A helical protein surface that mixes hydrocarbon with charges and amides poses a chemical problem: a binder has to cover the greasy parts without stranding polar groups away from water. The surface here belongs to the flagellar protein FlgN from Fictibacillus, and the binder is a 64-residue miniprotein. All structures and binding effects described are predictions, and none has been measured.

Target sequence: MEAAKMIALLDKLNSVHQELISLGQRKTEAVKKGEMMILNALLKEEDIHTKKLQQIDAERTMHFGSRTLSDIMASCASADQERLSELQQEIQLNYETLKQVNELNQQLLHQSLQVVNLTLDMMMPEAEPVNYTKPQMKGYGTAGTSLFDSKA

Starting binder, the initial lead: SSSSEEEEEKRIKKWPRKLKLIIAQILIVLFKLFNGDENSPEMKKLIKEFEELKKELKEDEEEE

Predicted complex (target, then binder):
């Protein structure tokens, strides 16, 4: 059943978000206290979860190819549609929480994370006119250098 | 002891890039899952930025 595989995939994705949130909050405390050994251990633990993200993306590709959540929802029973919608909402909330935790940690390290602002609009195009408030979302606010070059 | 401290400083200086890498990786996965247009200019730019950042972090680790 395609829906059951998508549900399991989204569950894994939510779990990774939750772990990264917990790690991010612990990193905030470690930075505040100047506990560099703890911070280093947290950074290593974080690598485990980035590997899980790679595995999740590989599973997505293997089972669904380029099909989206919307494609799967259009072809599944109402109960599965409801569960998938709940999981999508959970992912959105967890992503926003993770973004906030990462933004706080970036402020502690004097860095900015502009990619998050642009791609969130692209990821959740609820209202296309609203998503287009700048000249072009694809490049103006991110200039490439502000995201991937340290401003430190 | 100063050698170990220098290694921790190098690892901490990588943290801003690791933060960006993690968010970019998540966004790539979520964009593919929710939007589906893997050929869009925005997706291609994000993937390129992710791969460049990943390469930079790997090169720094090999230099250690």
């Amino acid at each position: 059943m395609e829906a059951a595989k998508m549900i399991a995939l989204l569950d894994k994705l939510n779990s990774v978000h939750q772990e990264l949130i917990s790690l991010g909050q612990r990193k905030t405390e470690a930075v505040k206290k100047g506990e560099m050994m703890i911070l280093n251990a947290l950074l290593k633990e974080e690598d485990i979860h980035t590997k899980k993200l790679q595995q999740i993306d590989a599973e997505r590709t293997m089972h669904f190819g380029s099909r989206t959540l919307s494609d799967i929802m259009a072809s599944c029973a109402s109960a599965d549609q409801e569960r998938l919608s709940e999981l999508q909402q959970e992912i959105q909330l967890n992503y926003e929480t993770l973004k906030q935790v990462n933004e706080l940690n970036q402020q502690l390290l004097h860095q900015s994370l502009q990619v998050v602002n642009l791609t969130l609009d692209m990821m959740m195009p609820e209202a296309e006119p609203v998503n287009y408030t700048k000249p072009q979302m694809k490049g103006y606010g991110t200039a490439g250098t502000s995201l991937f070059d340290s401003k430190a | 002891s100063s050698s170990s401290e220098e290694e921790e400083e190098k690892r901490i200086k990588k943290w801003p890039r690791k933060l960006k890498l993690i968010i970019a990786q998540i966004l790539i996965v979520l964009f593919k899952l929710f939007n589906g247009d893997e050929n869009s200019p925005e997706m291609k730019k994000l993937i390129k930025e992710f791969e460049e950042l990943k390469k930079e972090l790997k090169e720094d680790e090999e230099e250690e």

Mutations always refer to the binder, and each step is compared with the current lead.

Step 1 combines L19P and F34M, and the variant is inferior by the score. In the lead, L19 lies against target N102 and Q106, and F34 sits among target L69, Q88, I91, M123 and M124. The variant cannot be placed reliably. Proline may disrupt the first helix, and methionine gives up a broad aromatic face, but either could be responsible.

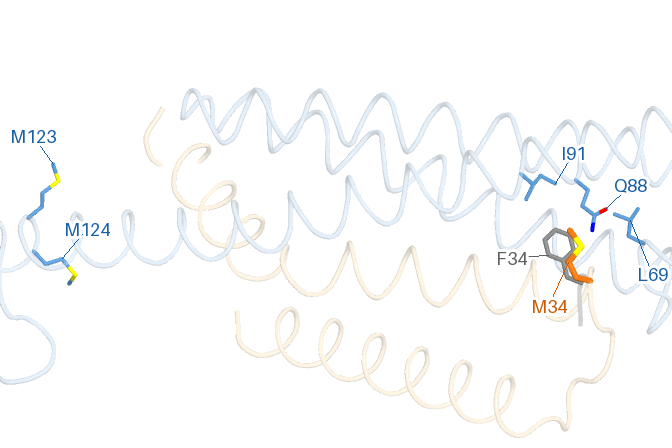
F34M beside target L69, Q88, I91, M123 and M124, with the old side chain gray, the new one orange and target residues blue. Throughout, dashed lines are the polar contacts of just the one model drawn; the text follows the consensus of the predictions, so the two can differ.

Step 2 tries N35H with E49L, and the modelled interface deteriorates. Binder N35 had hydrogen-bonded to the backbone of target M122, while E49, in the second helix, touched target F148. Histidine may not reproduce the amide's geometry, though without a trustworthy pose the cause stays open.

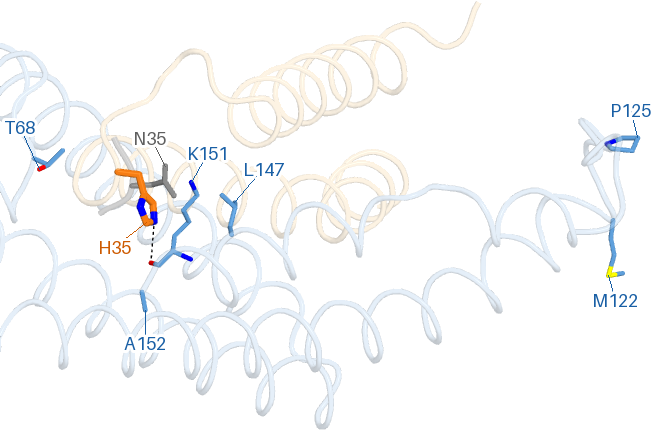
N35H with target T68, M122, P125 and L147.

Step 3 brings W15H and K18R, which prove superior by the score and enter the lead. H15 keeps tryptophan's contacts with target L39, L43 and L109 but gives up K27, V31 and N105. R18 preserves the salt bridge to target D47 and adds contact with L43. A smaller ring may let the helix settle better, as binder E8, L19 and I23 also gain contacts, but the two mutations share the credit.

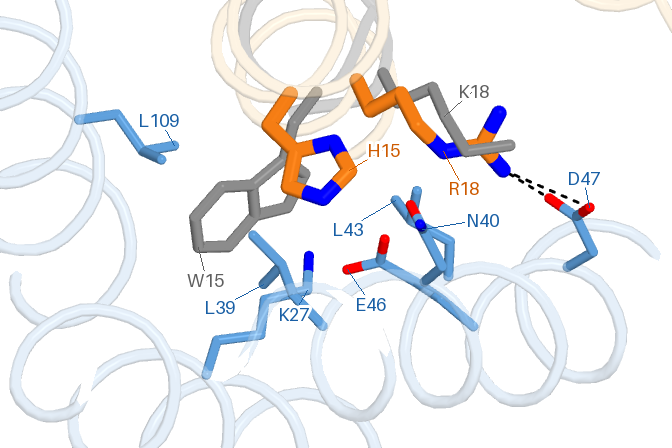
W15H and K18R among target L39, L43, E46, D47 and L109.

With I26T and F34W in step 4, the modelled interface deteriorates sharply. I26 had nestled against target H17, L53 and Y95, and F34 against target L69, Q88 and I91. No dependable pose remains. Threonine brings a hydroxyl into largely nonpolar surroundings, and tryptophan may not fit the space that suits phenylalanine.

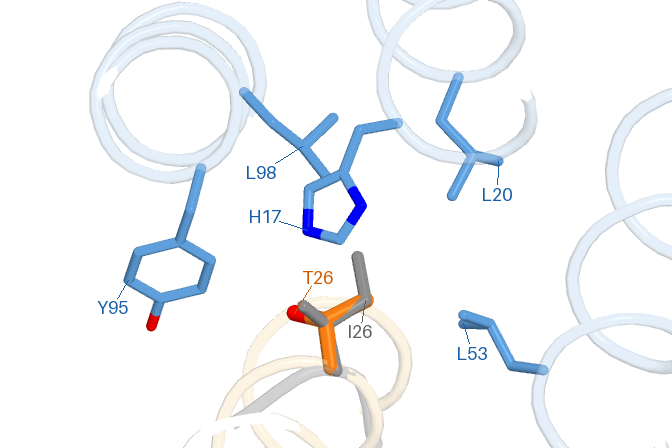
I26T near target H17, L20, L53, Y95 and L98.

Step 5 reverses two charges, E9K and R11E. The modelled interface improves, and both are kept. E9 had only grazed target L113 and N117, whereas K9 hydrogen-bonds to N117. E11 rests against target N40, which arginine scarcely reached. Binder E5 and E6 also gain contact with target L120, and E5 with T119, suggesting that the start of the helix now lies more snugly.

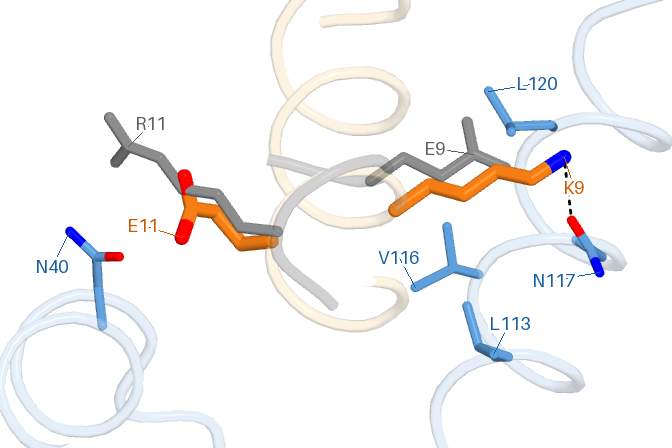
E9K and R11E with target N40, L113, V116, N117 and L120.

Step 6 makes K9L, I12W, K20Q and G36L, and the result is inferior by the score. L9 trades the hydrogen bond to target N117 for contact with V116. W12 adds target G34 and L39 but loses S112, Q20 draws back from target Q106, and L36 finds no lasting partner. The binder shifts, perhaps to accommodate tryptophan, and although E8 gains hydrogen bonds to target N40, E5 and E6 lose their hold around target L120.

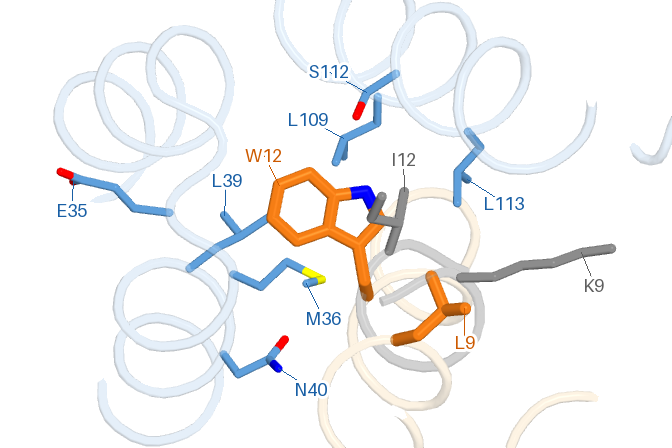
I12W and K9L near target M36, L39, L109, S112 and L113.

Step 7 is E6L alone, and it is superior by the score, giving a new lead. Both side chains touch target L120, but leucine offers it hydrocarbon in place of a carboxylate that prefers water, which probably explains the gain. Further along, binder E11 picks up target M36 and L39.

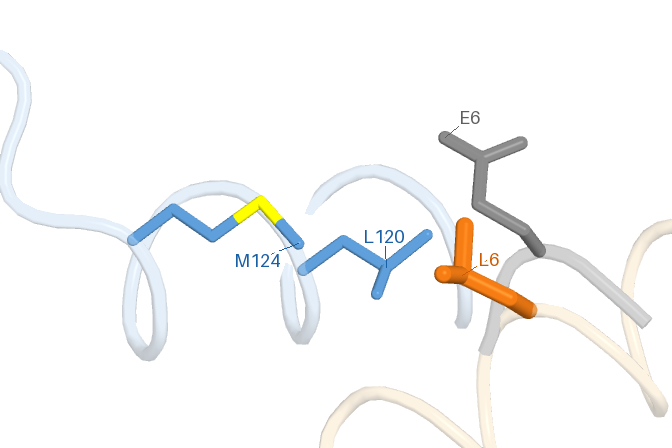
E6L beside target L120 and M124.

In step 8, L33I makes the modelled interface deteriorate. Isoleucine retains target L10 and R60 and the backbone hydrogen bond with L69, but no longer reaches target M6, plausibly because it branches closer to the backbone. Binder E11 also loses its contacts with target M36, L39 and N40.

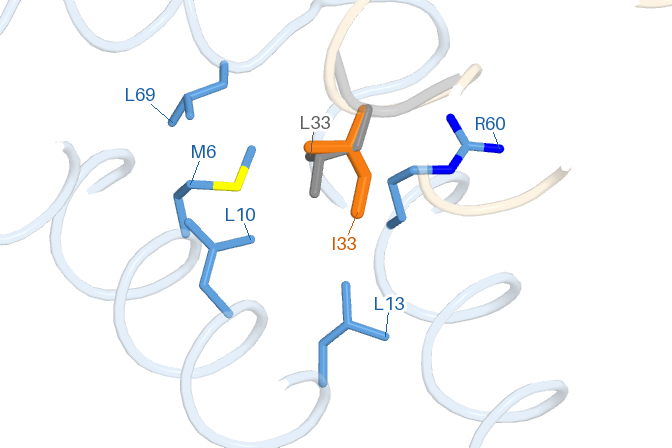
L33I among target M6, L10, L13, R60 and L69.

Step 9 pairs L27Q with K45A and leaves the score essentially unchanged, so neither is adopted. Q27 stays against target Y95, as leucine did, and adds a hydrogen bond to it. Binder position 45 has no persistent partner in either form. E11 again loses target M36, L39 and N40, which may offset the new bond.

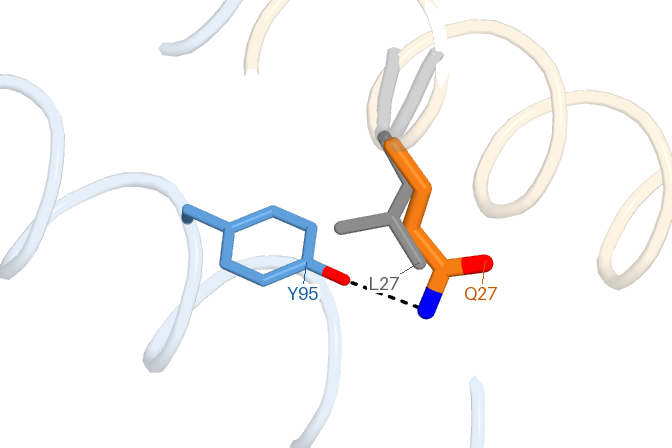
L27Q beside target Y95.

Step 10 introduces I12V, K20R, L30K and K32A, a set that is far inferior by the score. In the lead, I12 meets target M36, L109, S112 and L113, and K20 meets target Q106. L30 touches target L13, I91 and Y95, while K32 forms a salt bridge with target D57. The variant's placement is uncertain. Putting a charge in a hydrophobic patch and deleting a salt bridge are both plausible costs, though neither is tested alone.

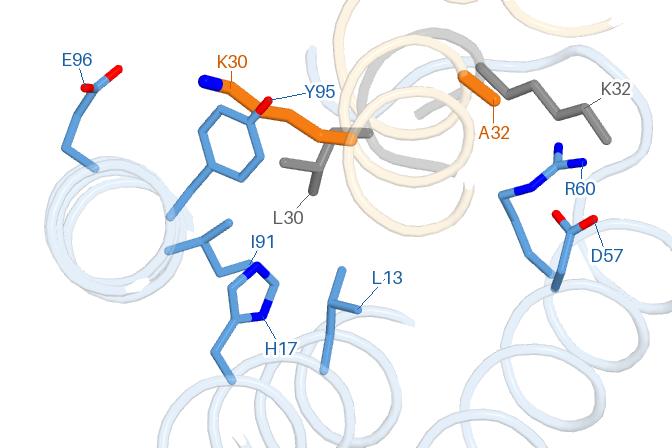
L30K and K32A, laid onto the earlier design's pose, with target L13, D57, R60, I91 and Y95.

Step 11 combines P16M with L27Q, and the modelled interface improves, so both join the lead. M16 keeps the backbone hydrogen bond to target Q106 and the contact with L109, and extends to H110. Q27 again hydrogen-bonds to target Y95. Binder E11 and H15 form hydrogen bonds to target N40, while E8 and E11 give up target M36, and E11 also L39. Since L27Q brought no gain in step 9, methionine is the likelier contributor, perhaps also by regularizing the helix, but it is not isolated.

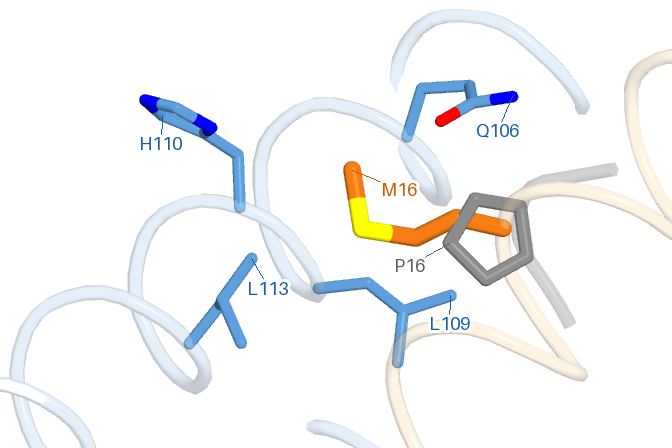
P16M with target Q106, L109, H110 and L113.

Step 12, I26L with G36M, is inferior by the score. L26 keeps target L53 and Y95 and adds H17. The methionine at binder position 36 settles against target S66 and T68, which glycine only brushed, and binder L30 gains target L13 and H17. These added contacts do not explain the decline. Losing a flexible loop glycine, or isoleucine's particular shape, might matter.

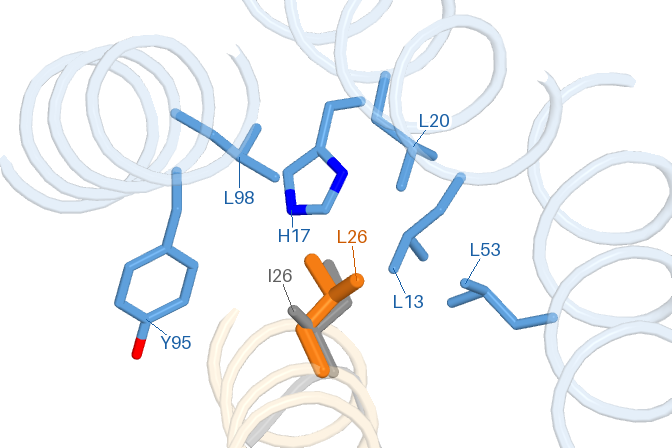
I26L among target L13, H17, L20, L53, Y95 and L98.

Under L6P, M16R, L19F and L30Y in step 13, the modelled interface deteriorates greatly. P6 all but lets go of target L120. The others add contacts: R16 a further hydrogen bond to target Q106, F19 target K27 and L109, and Y30 target I91. Meanwhile binder H15 loses target L109, and R18 its salt bridge to target E46. Proline may disturb the helix and the rings may crowd their neighbors, but the effects cannot be separated.

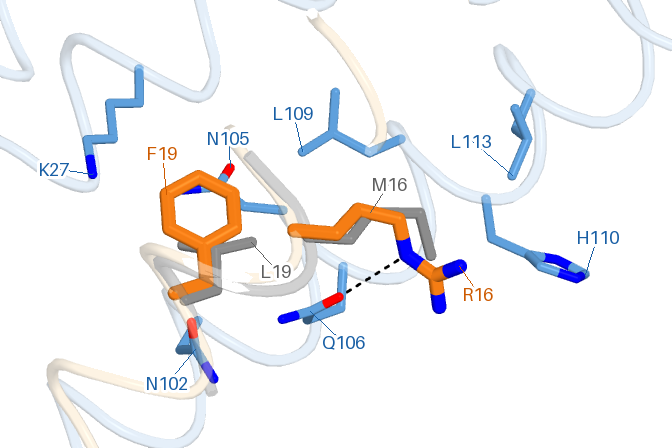
L19F and M16R near target K27, N102, N105, Q106, L109 and H110.

Step 14 tests M16L and I23H, and the score holds about level, so the lead stands. L16 still covers target L109 and H110 and touches Q106, without the backbone hydrogen bond. H23 keeps target K99 and exchanges L98 and N102 for contact and a hydrogen bond with Y95. Binder I26 moves from target L53 to L98. Gains and losses appear to balance.

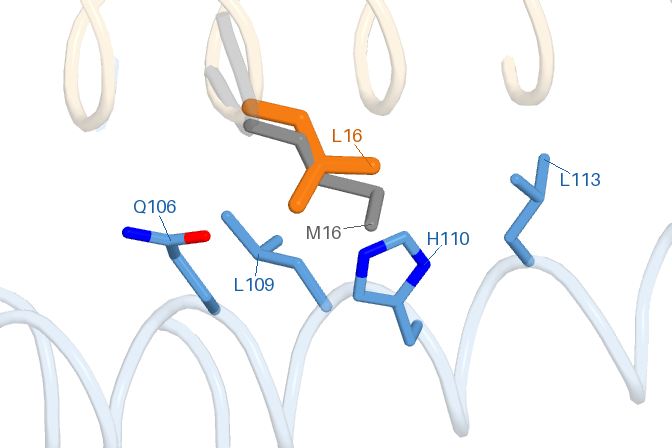
M16L beside target Q106, L109, H110 and L113.

Step 15 makes E7R, E8L, V29L and M43F. This variant is superior by the score and becomes the lead. L8 keeps target V116 and adds target M36, again replacing a glutamate beside nonpolar residues. L29 touches target D57 as valine did, and leucine generally suits a helix better. Binder R7 and F43, like their predecessors, stay essentially off the target. L8 offers the most visible explanation, though any of the four could contribute.

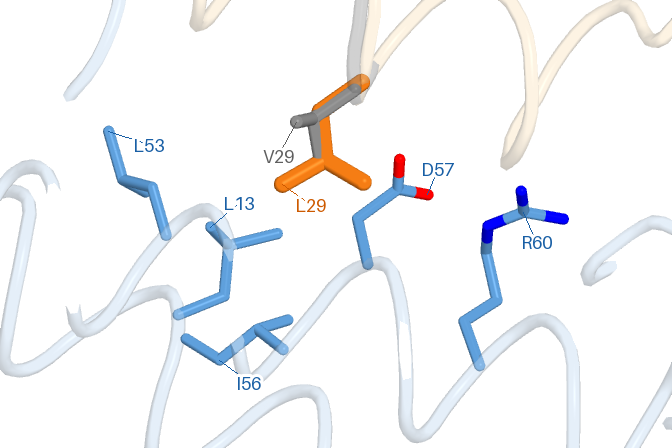
V29L near target L13, L53, I56, D57 and R60.

Step 16 returns to L33I, and the modelled interface is about as good as before, so the lead keeps leucine. Isoleucine again loses target M6 while retaining L10, R60 and the backbone bond with L69. This time binder L29 gains target I56, which may compensate. The cost of this mutation seems to depend on the surrounding sequence.

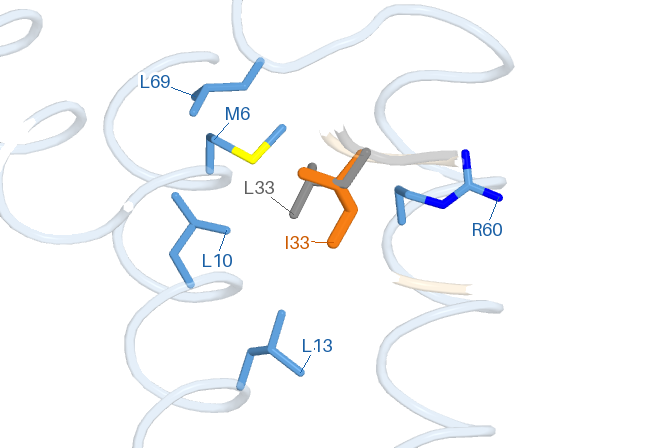
L33I with target M6, L10, L13, R60 and L69.

The best design overall comes from step 15. It is far superior to the start by the score, and its interface is predicted with confidence. It carries E6L, E7R, E8L, E9K, R11E, W15H, P16M, K18R, L27Q, V29L and M43F.

Final binder: SSSSELRLKKEIKKHMRRLKLIIAQIQILLFKLFNGDENSPEFKKLIKEFEELKKELKEDEEEE

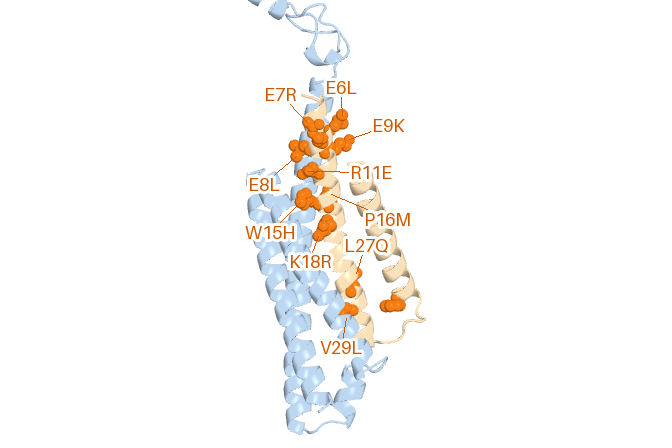
The final complex, with the target pale blue, the binder pale orange and side chains that differ from the start as orange spheres.

Against this target, the predictions favor one long helix with aliphatic side chains facing the nonpolar patches. At one end, binder L6 covers target L120, L8 meets M36 and V116, and I12 meets L109 and L113. Methionine or leucine at binder position 16 lies over target L109 and H110, and L19 over N105 and Q106. Further on, binder I26 and L30 flank target Y95, L33 reaches target M6 and L10, and F34 sits against target L69 and I91.

Polar side chains are favored where they have partners: binder K9 with target N117, E11 and H15 with target N40, R18 with target E46 and D47, Q27 with target Y95, and K32 with target D57.

The predictions argue against proline at binder positions 6 and 19, larger rings at 12, 19, 30 and 34, threonine at 26, a charge at 30 and replacement of the loop glycine at 36. All of these occur in combined mutations, so each warning is tentative. Extra contacts alone do not ensure better predicted binding; the clearest single gain comes from replacing a charge with leucine opposite a target leucine.